A phenylalanine sits in a loop of the tail fiber assembly protein p37, from the Yersinia pseudotuberculosis complex, offering a binder a flat, greasy ring to lean on. The site around it includes a histidine-bearing loop and a long helix dotted with acidic side chains.

The target sequence: MIKLMNLKEYLPTNKKYGEHTLYLQDDKNRDWYASQHLFTKKFIVEVYSATQIVKAISNDVSLHFPAECDVLEFDEIPADCNIDGSWIFDGEKLVKRTVSAAEIIAFAVEKKATLKAAADSEIDWLQDAVDAEKANEKEISALAAWRKYRIALMRIDISHMPIIWPTTPEE

The starting design, a 63-residue minibinder: MTFREALREIRRLFREDGAKAVRVTFRGRTYIALLLKDDTFRLIEEDPNGKLVFVSAIYPLER

Structure prediction before any mutation:
């Protein structure tokens, strides 16, 4: 199993991938972009370096920008494994952990804020296109979908469990 | 700077510099633009503390 641990931003002396690239290296001084080819297994899992909590899962290593994270690979992962903060790497495999009520509320507060910021960002630029009368049909539809999503987010009562997160609009 | 102007600058950096990931600021927000395979990219919003908080839709590199 290939693992890159404790990836952090650095300035290489030889900027092989361009002057403006944000370079990352692991704790063995391996460059992130040069090391992506080492990963050959089906699942790429990004975990926070400090806690080992699962942050992102994909089938494509290039989708990750793993600053302050570790990157792991697996042939298989549990079918219910996800990025909700209840999954952790124990040094061998991905396992579900017990999340305290206080942690659940804190994660929900952070998740709501993060998803709202995302919706605000998408809405801001889509609205500019509509206001300038240059939005195409897809952009007009996307604006409506993101606005609906933002309303649903703001109506979530994080004090009531379970929290049902609205589906992010289609990309 | 408009969003379309920001996208044009991001596309220029990927094409001319051969960059893989770049930090861009527009409209008071900081983003990491991450080059994906198949000539697309996405934006990851960075909060003032440096935390990566948002992943945008996927944008084509070609325009």
């Amino acid at each position: 199993m290939i693992k890159l641990m404790n990836l952090k931003e650095y300035l290489p002396t030889n900027k092989k991938y361009g002057e403006h690239t944000l370079y990352l290296q692991d704790d063995k001084n391996r460059d992130w972009y040069a090391s992506q080819h080492l990963f050959t297994k089906k699942f790429i899992v990004e975990v926070y370096s400090a806690t080992q909590i699962v942050k992102a899962i994909s089938n494509d290593v290039s989708l990750h920008f793993p600053a302050e994270c570790d990157v792991l690979e697996f042939d298989e992962i549990p079918a219910d494994c996800n990025i909700d903060g209840s999954w952790i790497f124990d040094g061998e495999k991905l396992v579900k952990r017990t999340v305290s009520a206080a942690e659940i509320i804190a994660f929900a507060v952070e998740k709501k804020a993060t998803l709202k910021a995302a919706a605000d960002s998408e809405i801001d630029w889509l609205q500019d296109a509509v206001d300038a009368e240059k939005a195409n049909e897809k952009e007009i539809s996307a604006l409506a979908a993101w606005r609906k999503y933002r309303i649903a987010l703001m109506r979530i009562d994080i004090s009531h469990m379970p929290i049902i997160w609205p589906t992010t609009p289609e990309e | 700077m408009t969003f379309r102007e920001a996208l044009r600058e991001i596309r220029r950096l990927f094409r001319e510099d051969g960059a893989k990931a770049v930090r861009v600021t527009f409209r008071g927000r900081t983003y990491i633009a991450l080059l994906l395979k198949d000539d697309t990219f996405r934006l990851i919003e960075e909060d003032p503390n440096g935390k990566l908080v948002f992943v945008s839709a996927i944008y084509p590199l070609e325009r």

Every structure and every verdict on binding here is computed, not measured.

That phenylalanine is target F65, and binder residues A21, I32, L34 and L52 gather around it. Binder A21 also pairs its backbone with target L22, while binder D17 hydrogen-bonds to the backbone of target E19 and H20. Mutations are always in the binder, and each mutant is built on the current lead, initially the starting design.

Predicted affinity following K20L/D47R/P60R turns out about unchanged. Leucine keeps the lysine's packing against target Y17 and Y33, suggesting that the charge is dispensable. Binder R47 adds a salt bridge to target E110 without a net gain, so the lead stays.

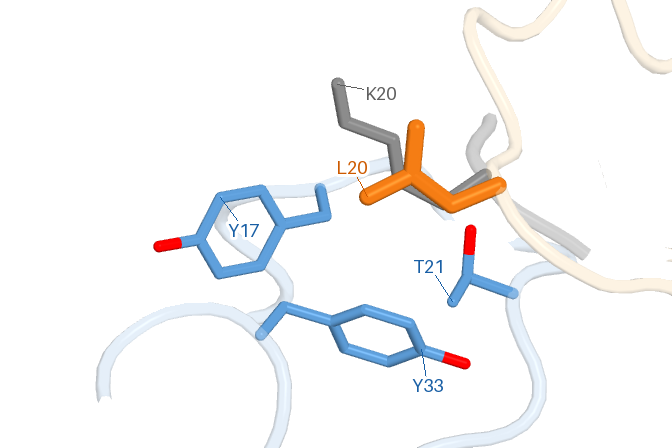
K20L beside target Y17, T21 and Y33, with the old side chain gray, the new one orange and target residues blue. Each close-up shows one of several predicted models, with close polar atoms joined by dashes; the text counts only contacts that most of the models share.

Our calculations indicate that A21R/E45P/A57V disfavors complex formation. The arginine keeps the backbone pairing and reaches target Y33 and S62, but the binder shifts, and its L13 and D17 lose contacts with target H20. Proline in a strand may also contribute.

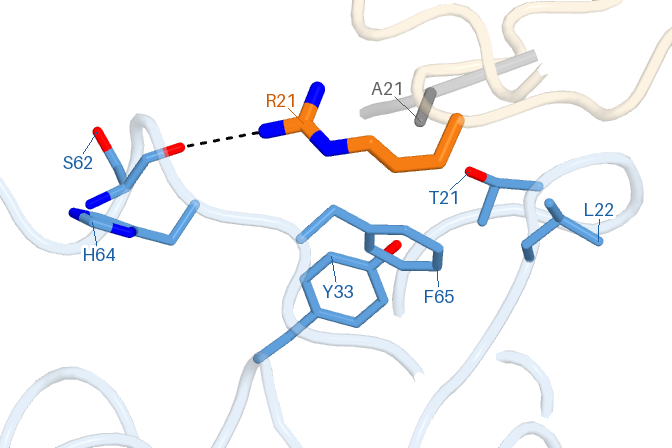
A21R among target T21, L22, Y33, S62, H64 and F65.

The K20F/R29L/E45T mutant, set against the current lead, is a weaker predicted binder. Phenylalanine makes the same contacts as lysine, and the other two positions were marginal already. The pose moves, however, separating binder L52 from target F65 and breaking binder D17's hydrogen bond to target H20.

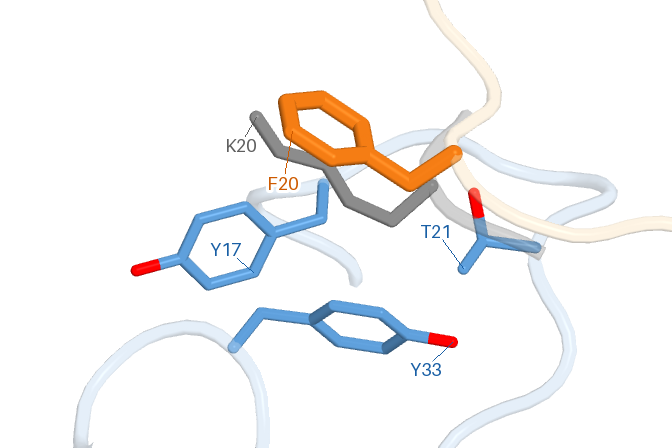
K20F with target Y17, T21 and Y33.

Modelled affinity after A21L/V22I/Y59E is far lower, and no reliable complex emerges. Alanine sat against target F65 with its backbone bonded to target L22, an arrangement that may leave little room for a branched side chain.

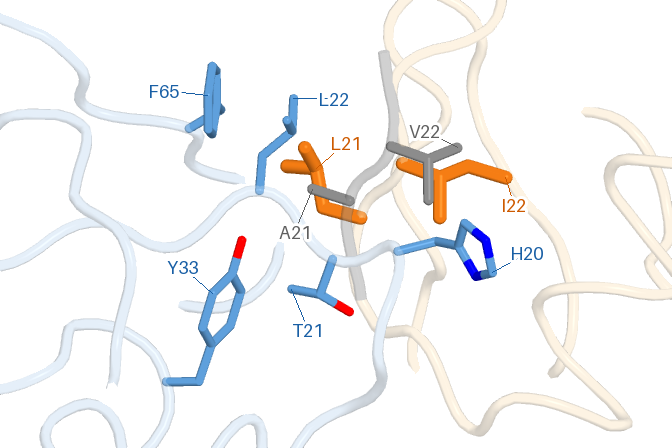
A21L and V22I with target H20, T21, L22, Y33 and F65.

The calculations find F3N/K20R/L35F roughly neutral toward complex formation. Asparagine still touches target W125 and adds a hydrogen bond to target D128, while arginine reproduces the lysine's contacts. Binder F35 makes no lasting contact.

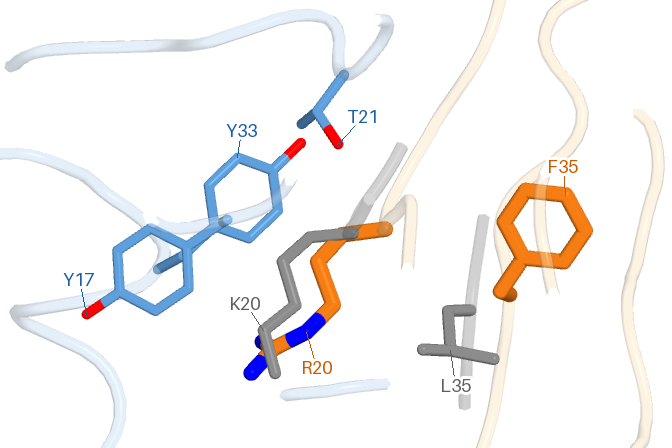
K20R and L35F with target Y17, T21 and Y33.

Compared with the lead, R27Q/K37M/E45P is expected to bind more weakly. Binder R27 and K37 formed salt bridges with target D128 and D60 respectively, and the neutral replacements lose both. The pose also shifts, as in the earlier mutant containing E45P, so charge may be only part of the explanation.

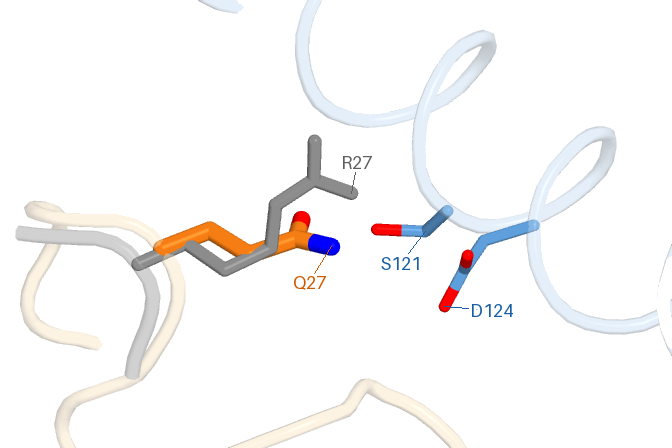
R27Q near target S121 and D124, with the old binder laid onto the new pose.

Computed affinity following A21L/R23K/E45Y falls steeply. The binder again has no dependable placement, leaving no new contacts to read. A21L is the mutation shared with the previous such case, which strengthens the suspicion of crowding.

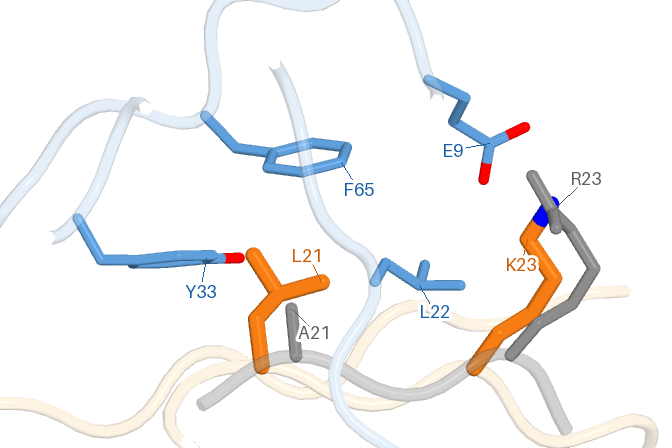
A21L and R23K with target E9, L22, Y33 and F65.

In our calculations, R4T/R23L/R27N makes little difference to complex formation. Salt bridges to target E9 and D128 disappear, although leucine preserves binder R23's packing on target L22. Neither bridge appears essential.

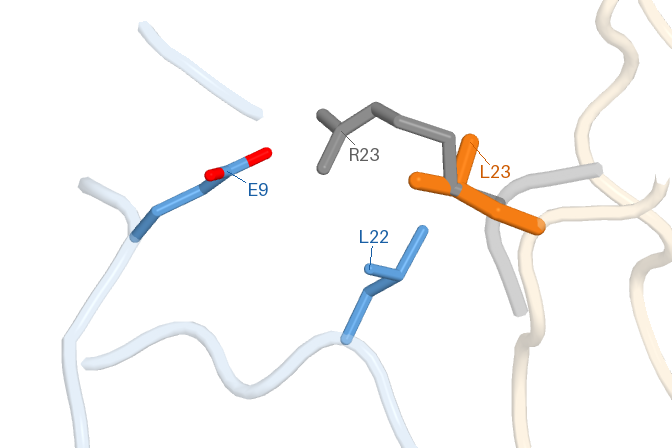
R23L beside target E9 and L22.

The K20Q/I32L/V53G mutant is a far weaker predicted binder than the lead. Glutamine retains the lysine's contacts, but binder L32 holds only target F65 and loses target L22. Binder D17's hydrogen bond to target H20 also goes. Glycine might loosen its loop too, and these effects cannot be separated.

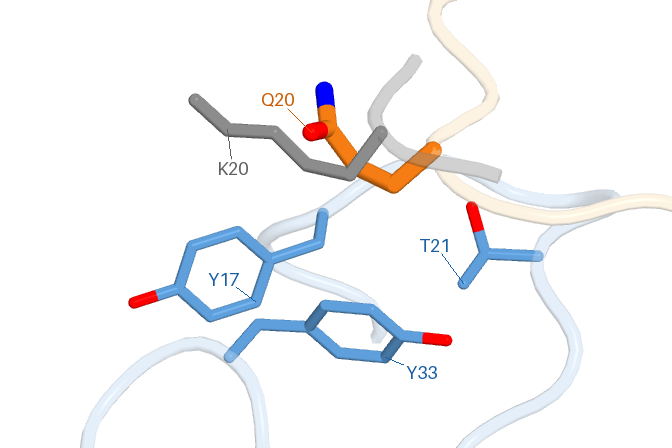
K20Q with target Y17, T21 and Y33.

Predicted affinity after D17E/F54P/A57P stays about level. Glutamate trades the aspartate's bonds to the target backbone for a hydrogen bond to target H20. Binder P54 gives up packing on target A118 and S121, while binder P57 picks up target E122, perhaps in compensation.

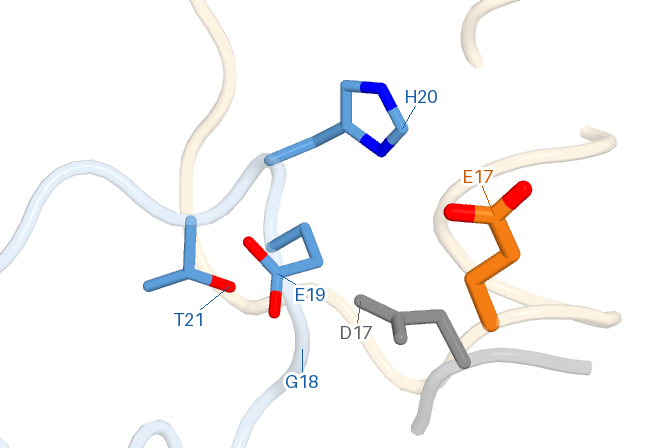
D17E beside target G18, E19, H20 and T21.

The calculations indicate that D17I/A21L/R23A strongly disfavors the complex, and they yield no trustworthy pose. Isoleucine cannot supply the aspartate's hydrogen bonds, nor alanine the arginine's salt bridge. Still, A21L has now accompanied this result with three different sets of partners.

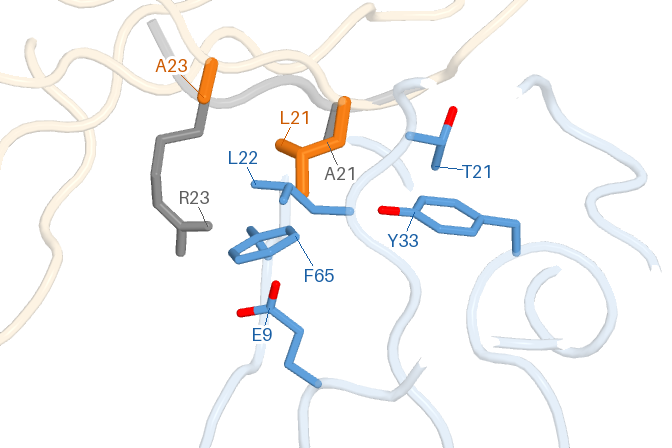
A21L and R23A laid onto the earlier design's pose, with target E9, T21, L22, Y33 and F65.

Against the lead, F3Y/D17K/R23Q is modelled as a weaker binder. Lysine touches target H20 but cannot accept hydrogen bonds as aspartate does, and tyrosine rests on target S121 instead of W125. Binder L13 and L52 also lose their packing on target H20 and F65 respectively.

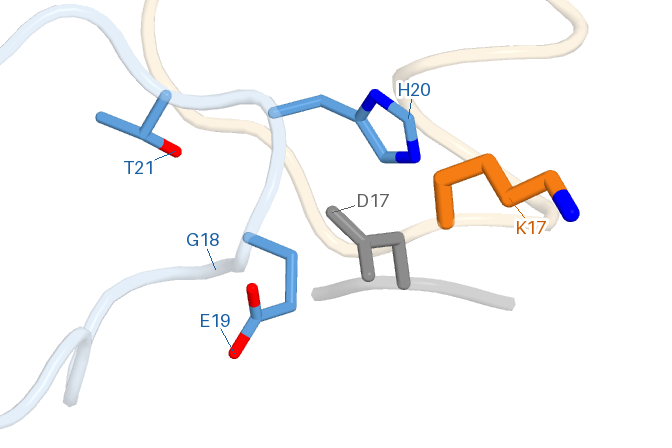
D17K beside target G18, E19, H20 and T21.

Expected affinity following V22S/L52M/S56V turns out lower. Serine gives up the valine's packing on target H20, and methionine leaves target F65 for F107, while binder V56 only brushes the long helix. As the binder shifts, its I32 also loses target L22, so a looser hydrophobic cluster may be responsible.

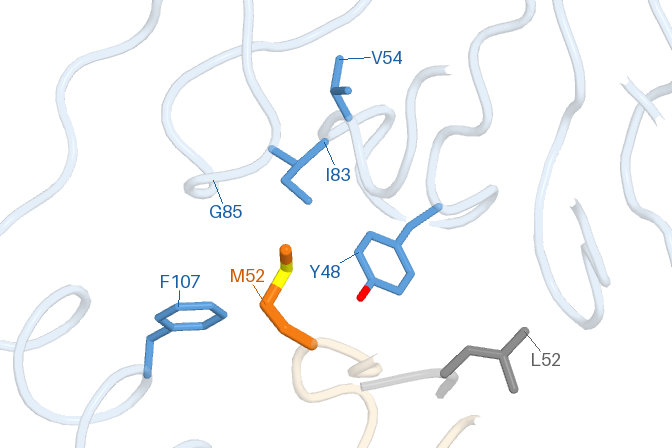
L52M near target Y48, V54, I83, G85 and F107, with the old binder laid onto the new pose.

By our calculations, D17S/R23K/F54L strongly disfavors complex formation. Serine only grazes target G18 and H20, apparently too short to replace aspartate. Lysine loses the bridge to target E9, and leucine loses the packing on target A118 and S121, so several parts of the interface thin out together.

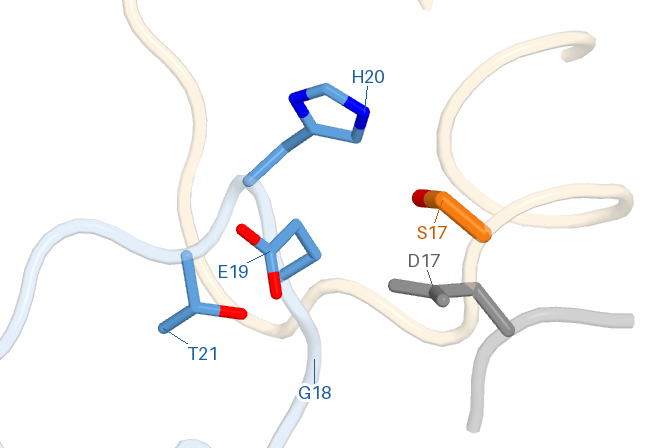
D17S beside target G18, E19, H20 and T21.

The L7K/D17E/I32V mutant is a stronger predicted binder and becomes the current lead. Glutamate again hydrogen-bonds to target H20. Valine, branched close to the backbone like isoleucine, keeps both target L22 and F65, and binder L52 gains a backbone hydrogen bond to target K55. Binder K7 has no lasting contact, and D17E appeared earlier in a neutral mutant, so no single mutation clearly explains the gain.

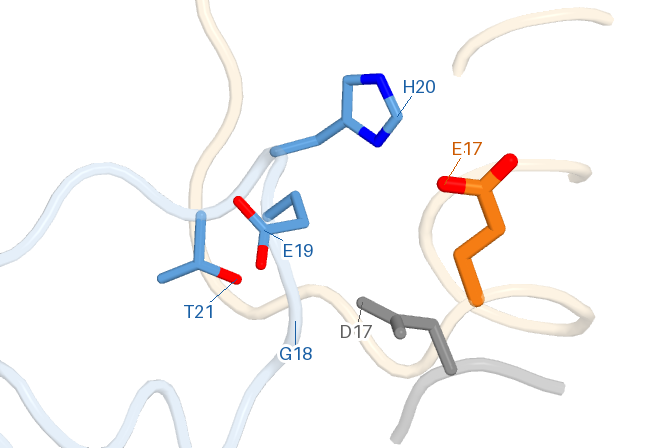
D17E with target G18, E19, H20 and T21.

Modelled affinity following K20L/F54W/S56V is higher again, and these mutations join the lead. Binder F54, in a loop, had come to rest on target K111 and T114, and the larger tryptophan also covers target F107 and E110. In the adjoining strand, valine packs against target T114, L115 and A118, where serine made no firm contact. Broader coverage of the helix plausibly helps, although S56V also appeared in a losing mutant. Binder L20 keeps the lysine's contacts, while binder E17 now rests on target H20 without the hydrogen bond.

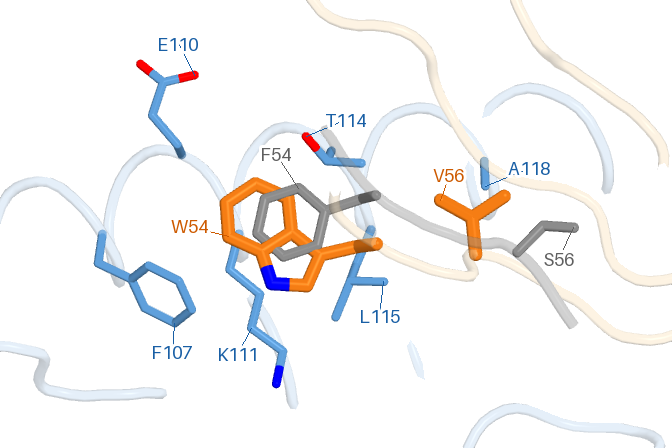
F54W and S56V with target F107, E110, K111, T114, L115 and A118.

Our calculations indicate that F3K/R29K/I58T disfavors complex formation relative to this lead. Binder K3 forms a salt bridge with target E122, and more bridges appear to target E139 and E171. But binder K29 loses target A117, and binder T2, F26 and R27 lose their packing along the same helix. The new charge pairs apparently do not make up for that.

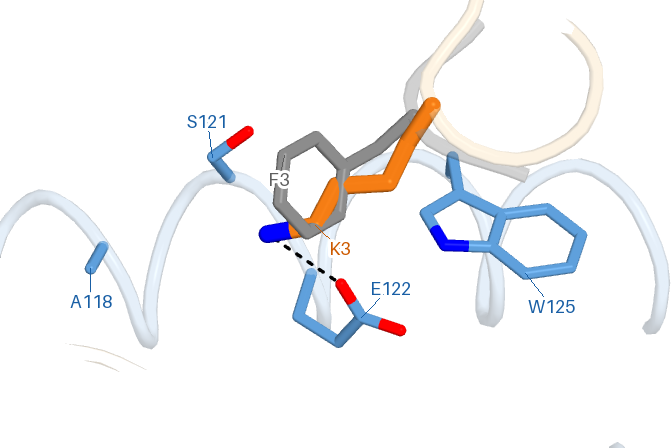
F3K near target A118, S121, E122 and W125.

The best design overall carries L7K/D17E/K20L/I32V/F54W/S56V and is predicted to bind far better than the start, with a confidently modelled interface.

Its sequence: MTFREAKREIRRLFREEGALAVRVTFRGRTYVALLLKDDTFRLIEEDPNGKLVWVVAIYPLER

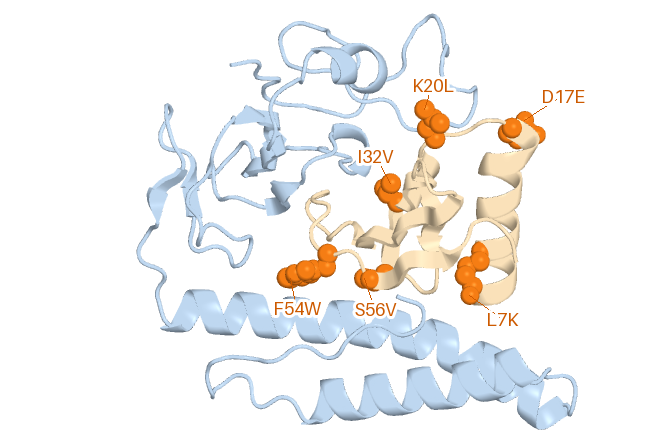
The whole final complex, with the target pale blue, the binder pale orange and side chains that differ from the start as orange spheres.

The predictions favor a binder that fits snugly around target L22 and F65. That means alanine at binder position 21, valine or isoleucine at 32, and leucines kept at 34 and 52. Beside target H20, they favor aspartate or glutamate at binder position 17. Along the target's long helix, they favor broad packing, best supplied here by a tryptophan at binder position 54 together with a valine at 56.

Binder position 20 keeps its contacts with many side chains, and individual salt bridges seem to count for less than fit. The clearest thing to avoid is leucine at binder position 21. Proline at 45 and non-acidic residues at 17 also appear only in weaker predicted binders, though always alongside other mutations.